# Supplementary note: sequence changes in a minibinder against an M10 family metallopeptidase C-terminal domain

The target is the M10 family metallopeptidase C-terminal domain-containing protein from *Sphingomonas bacterium*, and the binder is an 81-residue minibinder.

Target sequence: GAVFVNLTLGQGFGNAAEGDTFSSIENLVGTVFYDTFIGDENANRLDGARGNDTLTGAGGADTFVFDTGFAFNNIDTINDFTHGTDHIELASSIFTALGAGALSTDAFAVGAATTAAQHILYDSETGALSYDADGSGAGAAIQFATLQAHLTVTNADFLVA

Starting binder sequence: DKELRLMGKGGMVFAFITDYDKKKVTIEFAPEDEENAKILPIEADVDNVDNMDDDATEKLLDKYLDEIDELAKKNGYKFNR

In silico complex, binder last:
């Protein structure tokens, strides 16, 4: 079943402590189900795990974590990604074509990959984020997330850890 | 800093709320396919919680299975442990 957590409103799981949202939960790790996570005004680390999850960071500099494998039923929607404030963390054990650390400029493209090095692809028209292990090679890109359409997205929004 | 980690088992969803500073874990649970179900809490007594990954979380759940089962029954929930 779907699991719901709203840190701003104190709804769903995590509602154990009365009255103090500033000492509230900062990090969320989901189930294999389709989870809905809404953060608060603090920096939150949101890991939907497996499942087509819906993630909203709200205020603060949030980190959206992708550390599970690829599947058609493992594509998270991030409702409020904010370029320059939020980050997307890609597990190096999953995104194996990428070097650890800040994502290289060469590894990112808007649209389809045109070089073998372009592994993280953002489709501005649909919001799709995809991983292409061989870039412009014959292998197909695999979508792992959906952001808002028509965002500014650059390599600086990503960290490989 | 607190972390909430979710786990499904036996028709239930379990949330493990770990306070790494205080080395304290609260376990919350409810039926997995029931919207607006009453969420039931259990306080876990742990000495040292360095990393509550999935393996550590499952071991902690196993330790409290009797209490979870009794609380679920008391509230009319079915838990297939």
């Amino acid at each position: 079943g779907a699991v719901f957590v709203n840190l701003t409103l104190g709804q769903g799981f995590g509602n154990a402590a009365e009255g103090d949202t500033f000492s509230s939960i900062e990090n969320l790790v989901g189930t294999v189900f389709y989870d809905t996570f809404i953060g608060d005004e603090n920096a939150n680390r949101l890991d939907g795990a497996r499942g087509n999850d819906t993630l909203t960071g709200a205020g603060g500099a949030d980190t959206f974590v992708f550390d599970t494998g690829f599947a058609f039923n493992n594509i998270d929607t991030i409702n409020d990604f904010t370029h320059g404030t939020d980050h997307i963390e890609l597990a190096s054990s999953i995104f194996t074509a990428l070097g650890a650390g800040a994502l290289s400029t060469d590894a990112f493209a808007v649209g389809a990959a045109t070089t073998a090095a372009q592994h993280i692809l953002y489709d501005s028209e649909t919001g799709a984020l995809s991983y292409d292990a061989d870039g412009s090679g014959a292998g197909a890109a695999i979508q792992f997330a959906t952001l808002q359409a028509h965002l500014t997205v650059t390599n600086a929004d990503f960290l490989v850890a | 800093d607190k972390e909430l980690r979710l786990m499904g088992k036996g028709g239930m969803v379990f949330a493990f709320i770990t306070d790494y500073d205080k080395k304290k874990v609260t376990i919350e649970f409810a039926p997995e396919d029931e919207e607006n179900a009453k969420i039931l809490p259990i306080e876990a007594d742990v000495d040292n919680v360095d990393n509550m990954d999935d393996d550590a979380t499952e071991k902690l759940l196993d330790k409290y299975l009797d209490e979870i089962d009794e609380l679920a029954k008391k509230n009319g929930y079915k838990f297939n442990r």

All structures and binding outcomes described here are computed predictions; none has been measured.

## A30I + E32K

This candidate changes Ala30, on the binder's third strand, to isoleucine and Glu32, in a loop, to lysine. The pair is predicted to be harmless, scoring level with the starting design, which stays the working design. Ala30 has no steady contact with the target, whereas Ile30 rests against the target's Phe13. Glu32 packs against the target's Phe33, and Lys32 loses that contact. Binder Val13 also lets go of Phe13, so one plausible reading is that the added nonpolar contact is offset by the losses.

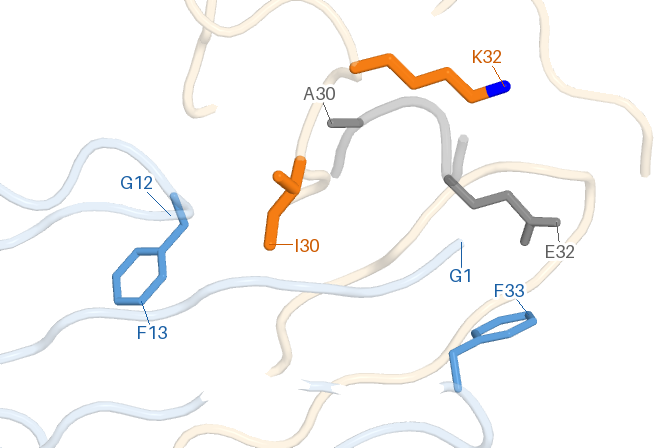
Close-up of A30I + E32K with the target's Gly1, Gly12, Phe13 and Phe33; old side chains are gray, new ones orange and target residues blue. Only one of the repeated predictions is pictured each time, with dashes for its possible hydrogen bonds; the discussion ignores those that don't recur across predictions.

## E3Y + L6H

Both changes fall on the binder's first strand, which pairs with a target strand. Together they are predicted to be strongly harmful, and neither is kept. In the working design, Glu3 lies along the target's Asn27, while Leu6 packs on Val3, Gly30, Thr31 and Phe37 and pairs through its backbone with Val29. With Tyr3 and His6, the model no longer places the binder reliably. Histidine is more polar than leucine, which probably suits this largely nonpolar pocket poorly, though the effect of Tyr3 cannot be separated.

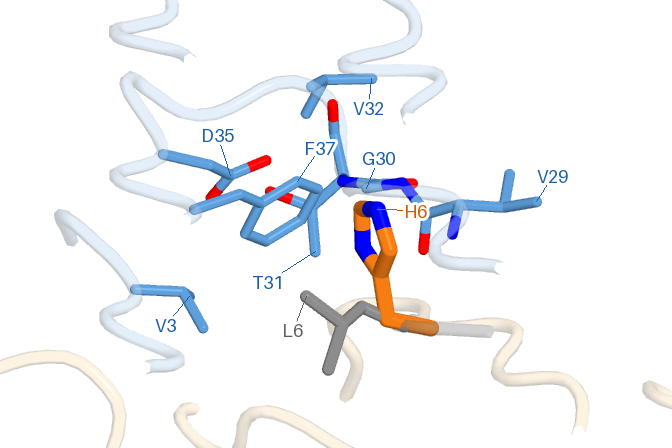
Close-up of L6H, laid onto the earlier design's pose, with the target's Val3, Val29, Gly30, Thr31, Val32, Asp35 and Phe37.

## V13I + E43P

Here Val13, on the second strand, becomes isoleucine, and Glu43, on the fourth, becomes proline. The candidate scores above the working design and replaces it, so both changes are carried forward. Val13 packs on the target's Val3 and Phe13; Ile13 keeps both and adds Phe33. The larger nonpolar side chain probably covers more of this greasy patch. Residue 43 has no steady target contact before or after, so the contacts are silent on what proline contributes.

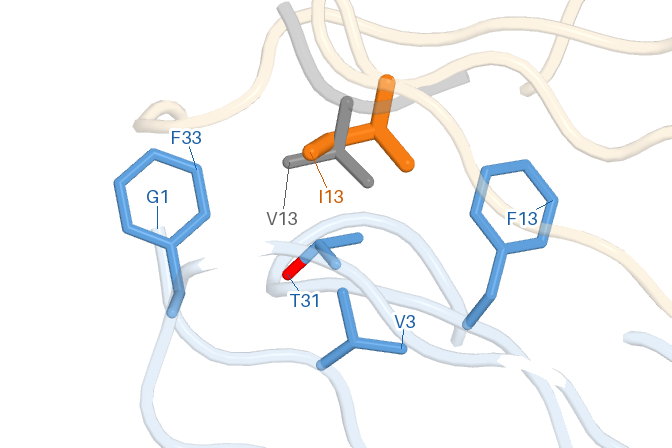
Close-up of V13I with the target's Gly1, Val3, Phe13, Thr31 and Phe33.

## K2P + D33E

Lys2 is near the start of the first strand, and Asp33 is in a loop. Changing them to proline and glutamate is predicted to be strongly harmful, and the working design stands. Lys2 packs on the target's Ser24 and Ile25 and pairs through its backbone with Glu26 and Asn27; the side chain of Asp33 hydrogen-bonds to the backbone of Gly1. The changed binder has no reliable predicted placement. Proline lacks the backbone N–H that strand pairing commonly uses, a likely problem at position 2, but D33E may share the blame.

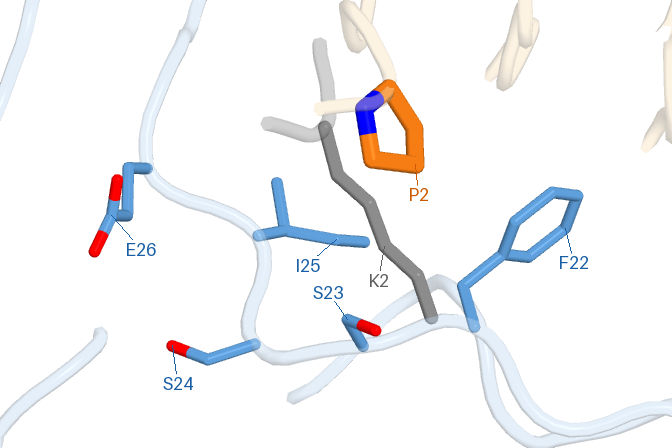
Close-up of K2P with the target's Phe22, Ser23, Ser24, Ile25 and Glu26.

## L4W + L6M

Two leucines of the first strand are replaced by other nonpolar residues. The result scores far below the working design, and both leucines stay. Leu4 packs among the target's Val5, Phe22, Ile25 and Leu28, and Leu6 among Val3, Phe13, Gly30 and Phe37. With Trp4 and Met6 the predicted placement becomes unreliable. Tryptophan is much bulkier than leucine and may not fit the space at position 4, although the pair does not show which change matters more.

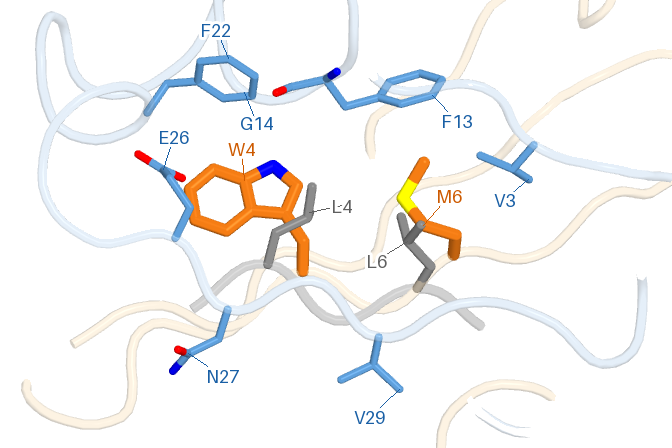
Close-up of L4W + L6M with the target's Val3, Phe13, Gly14, Phe22, Glu26, Asn27 and Val29.

## L4Q + R5I

This candidate puts glutamine at position 4 and isoleucine at position 5, side by side on the first strand. It is predicted to be strongly harmful and is set aside. Leu4 has the nonpolar surroundings already described, while Arg5 packs on the target's Val29. Neither new residue has a dependable modelled position. Glutamine's polar amide is probably a poor match for the neighbours of Leu4; whether losing Arg5 adds to the harm is not resolved.

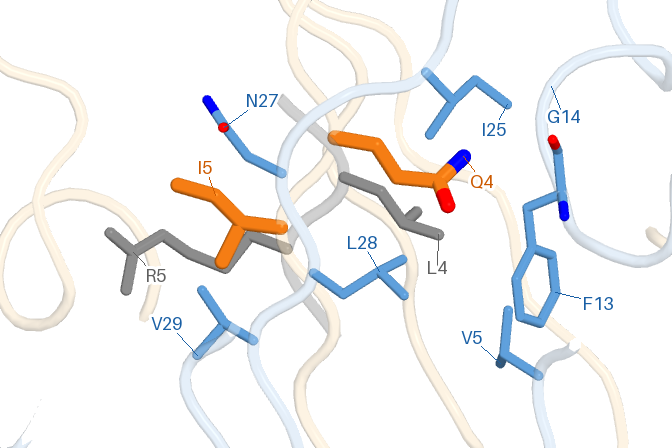
Close-up of L4Q + R5I with the target's Val5, Phe13, Gly14, Ile25, Asn27, Leu28 and Val29.

## K2R + E3D + A30V

Three conservative changes are combined, two on the first strand and one on the third. The candidate scores below the working design, which is retained. Arg2 hydrogen-bonds through its side chain to the backbones of the target's Gly14 and Ser23, but its backbone no longer pairs with Asn27. Asp3 hydrogen-bonds to Asn27 yet loses Val29, perhaps because its side chain is shorter. Val30 packs on Phe13, just as Ala30 does. The whole pose shifts, so the harm cannot be pinned on one residue.

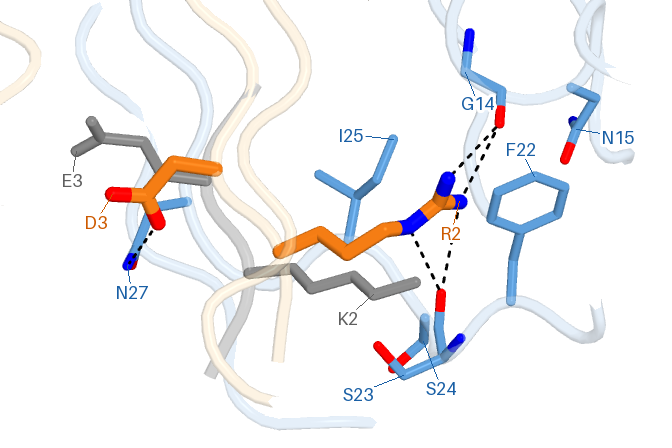
Close-up of K2R + E3D with the target's Gly14, Asn15, Phe22, Ser23, Ser24, Ile25 and Asn27.

## L4M + E28A

Leu4 becomes methionine on the first strand, and Glu28 becomes alanine on the third. The pair is predicted to be helpful and enters the working design. Met4 keeps every contact of Leu4: the target's Val5, Phe22, Ile25 and Leu28, plus backbone pairing with Asn27 and Val29. Methionine is also nonpolar, which likely explains why it is tolerated. Glu28 only grazes Phe13, while Ala28 packs on Phe22. Lys2 gains a side-chain hydrogen bond to the backbone of Ser23. Credit for the gain remains shared.

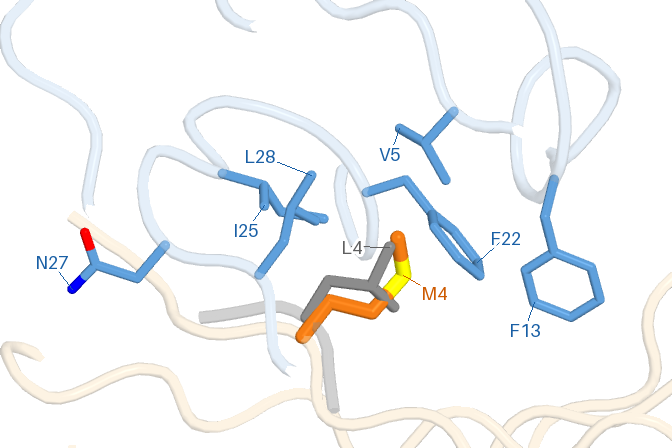
Close-up of L4M with the target's Val5, Phe13, Phe22, Ile25, Asn27 and Leu28.

## D1A + E3G

The binder's first residue, Asp1, becomes alanine, and Glu3 becomes glycine. This candidate is predicted to be harmful, so neither change is kept. Asp1 lies against the target's Glu26, a residue of like charge, and Ala1 stays in contact there without the charge. Glu3 packs on Asn27 and Val29; Gly3 has only a faint contact with Asn27. Glycine has no side chain to cover those residues, which may account for the drop, although the two changes are not tested apart.

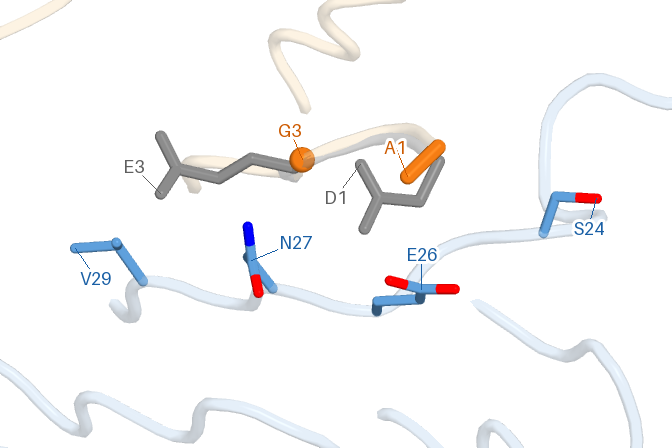
Close-up of D1A + E3G with the target's Ser24, Glu26, Asn27 and Val29.

## L6Y + I17S

Leu6 on the first strand is exchanged for tyrosine, and Ile17 on the second for serine. The candidate scores far below the working design and is dropped. Leu6 still packs on the target's Val3, Phe13, Gly30 and Phe37, and Ile17 on Thr21 and Phe22. Once changed, the binder has no trustworthy predicted pose. Tyrosine is larger than leucine and carries a polar hydroxyl, while serine offers little nonpolar surface; either could plausibly disturb the interface.

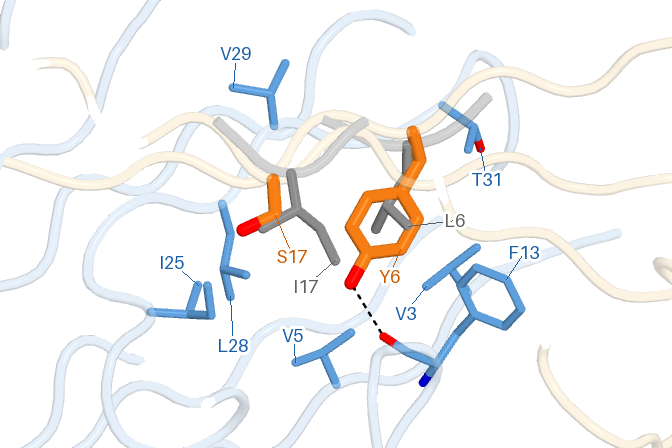
Close-up of L6Y + I17S with the target's Val3, Val5, Phe13, Ile25, Leu28, Val29 and Thr31.

## K2A + R5V

Two basic residues of the first strand become small nonpolar ones. Strong harm is predicted, and the working design is unchanged. Lys2 now hydrogen-bonds through its side chain to the backbones of the target's Asp20, Thr21 and Ser23, and Arg5 packs on Val29. The model finds no dependable placement for Ala2 and Val5. Alanine cannot make lysine's side-chain hydrogen bonds, a likely part of the loss, with R5V a possible contributor.

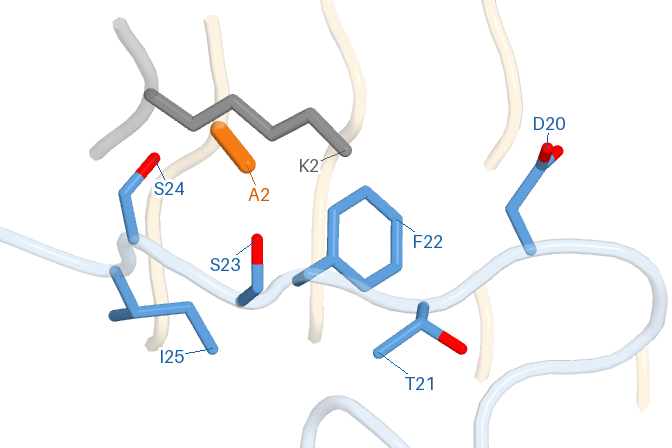
Close-up of K2A with the target's Asp20, Thr21, Phe22, Ser23, Ser24 and Ile25.

## E3Y + N36S

Tyrosine returns at position 3, this time with Asn36, a loop residue, changed to serine. The candidate is predicted to be harmful, and Glu3 and Asn36 remain. Tyr3 packs on the target's Asn27 and Val29, exactly as Glu3 does. Ser36 gains a backbone hydrogen bond to Asn15, which Asn36 barely reaches, and Leu6 picks up Leu28. Nothing in these contacts explains the lower score.

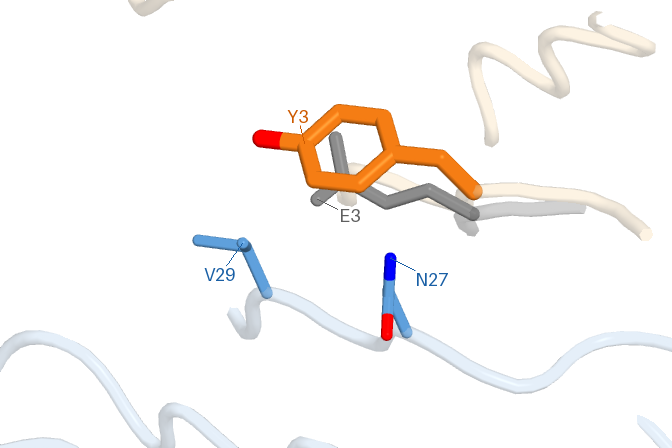
Close-up of E3Y with the target's Asn27 and Val29.

## G8V + Y20F + A28E

Gly8, on the first strand, becomes valine; Tyr20, in a loop, becomes phenylalanine; and Ala28 returns to the original glutamate. The candidate scores far above the working design, and all three changes are carried forward. Gly8 scarcely meets the target's Thr31, whereas Val8 packs on Phe33, probably because it supplies a nonpolar side chain where there was none. Glu28 hydrogen-bonds to and packs on Thr21, in place of Ala28's contact with Phe22. Residue 20 has no steady target contact either way, and the individual contributions are unresolved.

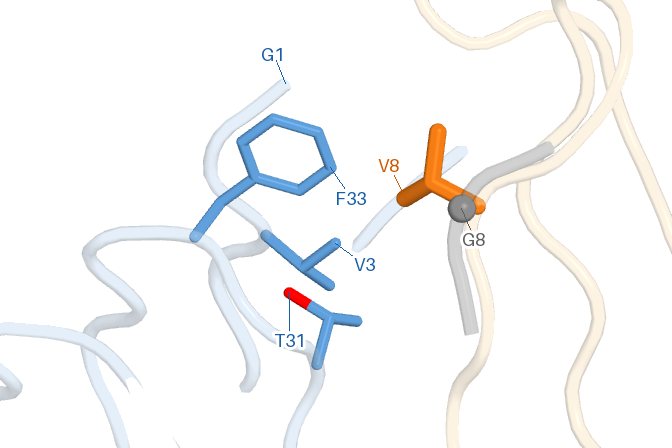
Close-up of G8V with the target's Gly1, Val3, Thr31 and Phe33.

## E3F + E32M

Two glutamates, one on the first strand and one in a loop, become nonpolar. The change is predicted to be strongly harmful, so both glutamates stay. Phe3 still packs on the target's Asn27 and Val29. Glu32 hydrogen-bonds through its side chain to the backbone of Gly1, while Met32 barely meets that residue. Methionine is a poor replacement for a charged hydrogen-bonding group, which may matter here. Lys2 also loses its backbone pairing with Asn27, and Met4 its contact with Thr21.

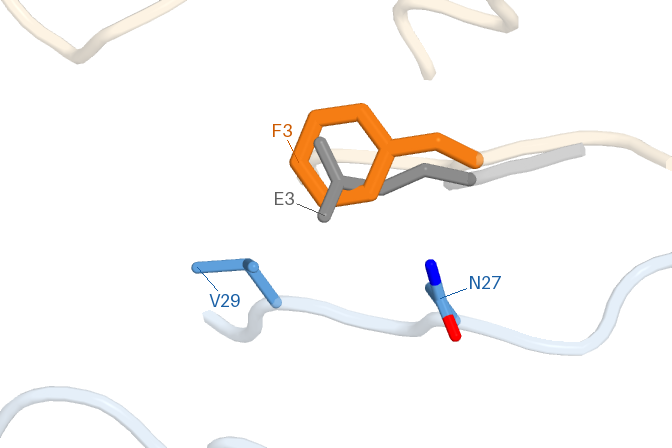
Close-up of E3F with the target's Asn27 and Val29.

## L6G + E28H

Leu6 is cut back to glycine, and Glu28 becomes histidine. The candidate scores far below the working design, and neither change is adopted. Gly6 keeps the backbone pairing with the target's Val29 but loses all of leucine's packing on Val3, Phe13, Gly30 and Phe37. His28 still packs on Thr21 without the hydrogen bond. The missing nonpolar side chain at position 6 is a likely cause, though E28H is not excluded.

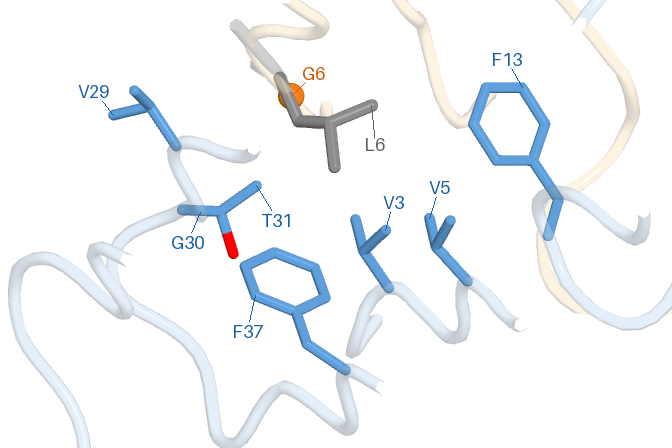
Close-up of L6G with the target's Val3, Val5, Phe13, Val29, Gly30, Thr31 and Phe37.

## V8L + T26V

Val8 is enlarged to leucine on the first strand, and Thr26, on the third, becomes valine. Strong harm is predicted, and Val8 and Thr26 are retained. Leu8 keeps the target's Phe33 and adds Thr31, yet the pose shifts: Met4 loses Thr21, and Glu28 loses both its hydrogen bond and its packing there. The extra bulk of leucine may force the shift, but T26V, which has no steady target contact, cannot be ruled out.

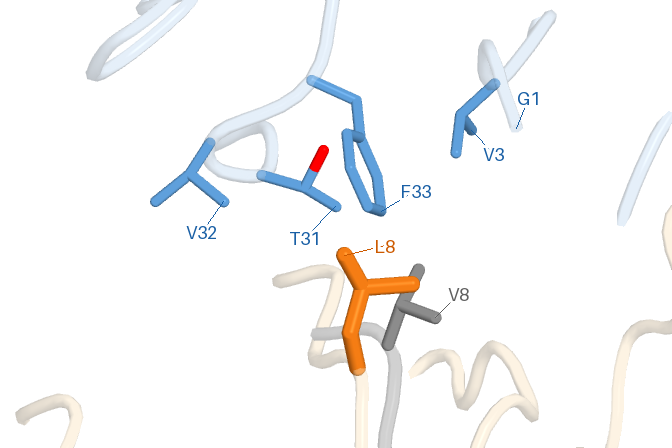
Close-up of V8L with the target's Gly1, Val3, Thr31, Val32 and Phe33.

## The final design

The best-scoring design is the one carrying L4M + G8V + V13I + Y20F + E43P relative to the start, with Glu28 restored. It is predicted to be far better than the starting design.

Final binder sequence: DKEMRLMVKGGMIFAFITDFDKKKVTIEFAPEDEENAKILPIPADVDNVDNMDDDATEKLLDKYLDEIDELAKKNGYKFNR

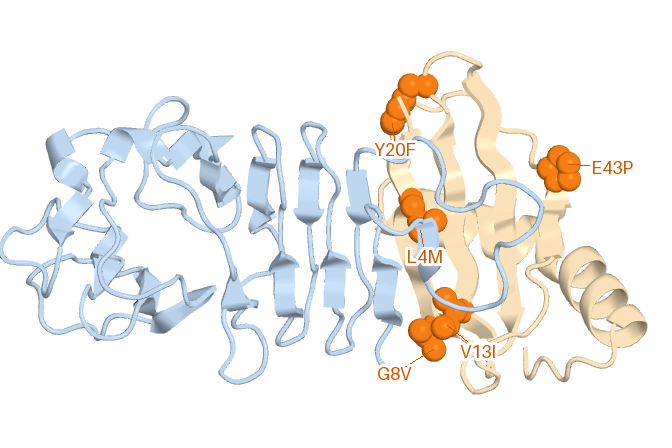
The whole final complex, with the target in pale blue, the binder in pale orange and the side chains that differ from the start as orange spheres.

## What this target wants from a binder

The predictions favor a first strand that pairs with the target's Glu26 to Val29 and places nonpolar side chains on its greasy surface. Position 4 accepts leucine or methionine; tryptophan and glutamine both fail, each alongside another change. Position 6 favors leucine: histidine, methionine, tyrosine and glycine all come with large losses, again in combinations. Valine at position 8 and isoleucine at 13 appear in improved designs, near Phe33 and around Val3 and Phe13, but leucine at 8 coincides with a shifted pose.

Polar and charged residues matter around this core. Lysine is the best-supported choice at position 2, where proline and alanine belong to failed candidates and even arginine to a weaker one. Glutamate is favored at position 3, since tyrosine, aspartate, glycine and phenylalanine all score lower in company, for reasons the contacts do not fully show. Arginine at 5 is worth keeping, with less certainty. Glutamate at 28 can reach Thr21, although alanine there also features in one improvement. Glutamate at 32 can hold Gly1, but lysine in its place is harmless in the starting design.

The main things to avoid, then, are polar, oversized or missing side chains at positions 4 and 6, proline at position 2, and the assumption that more contacts mean a better design: Leu8 gains one and still scores far lower.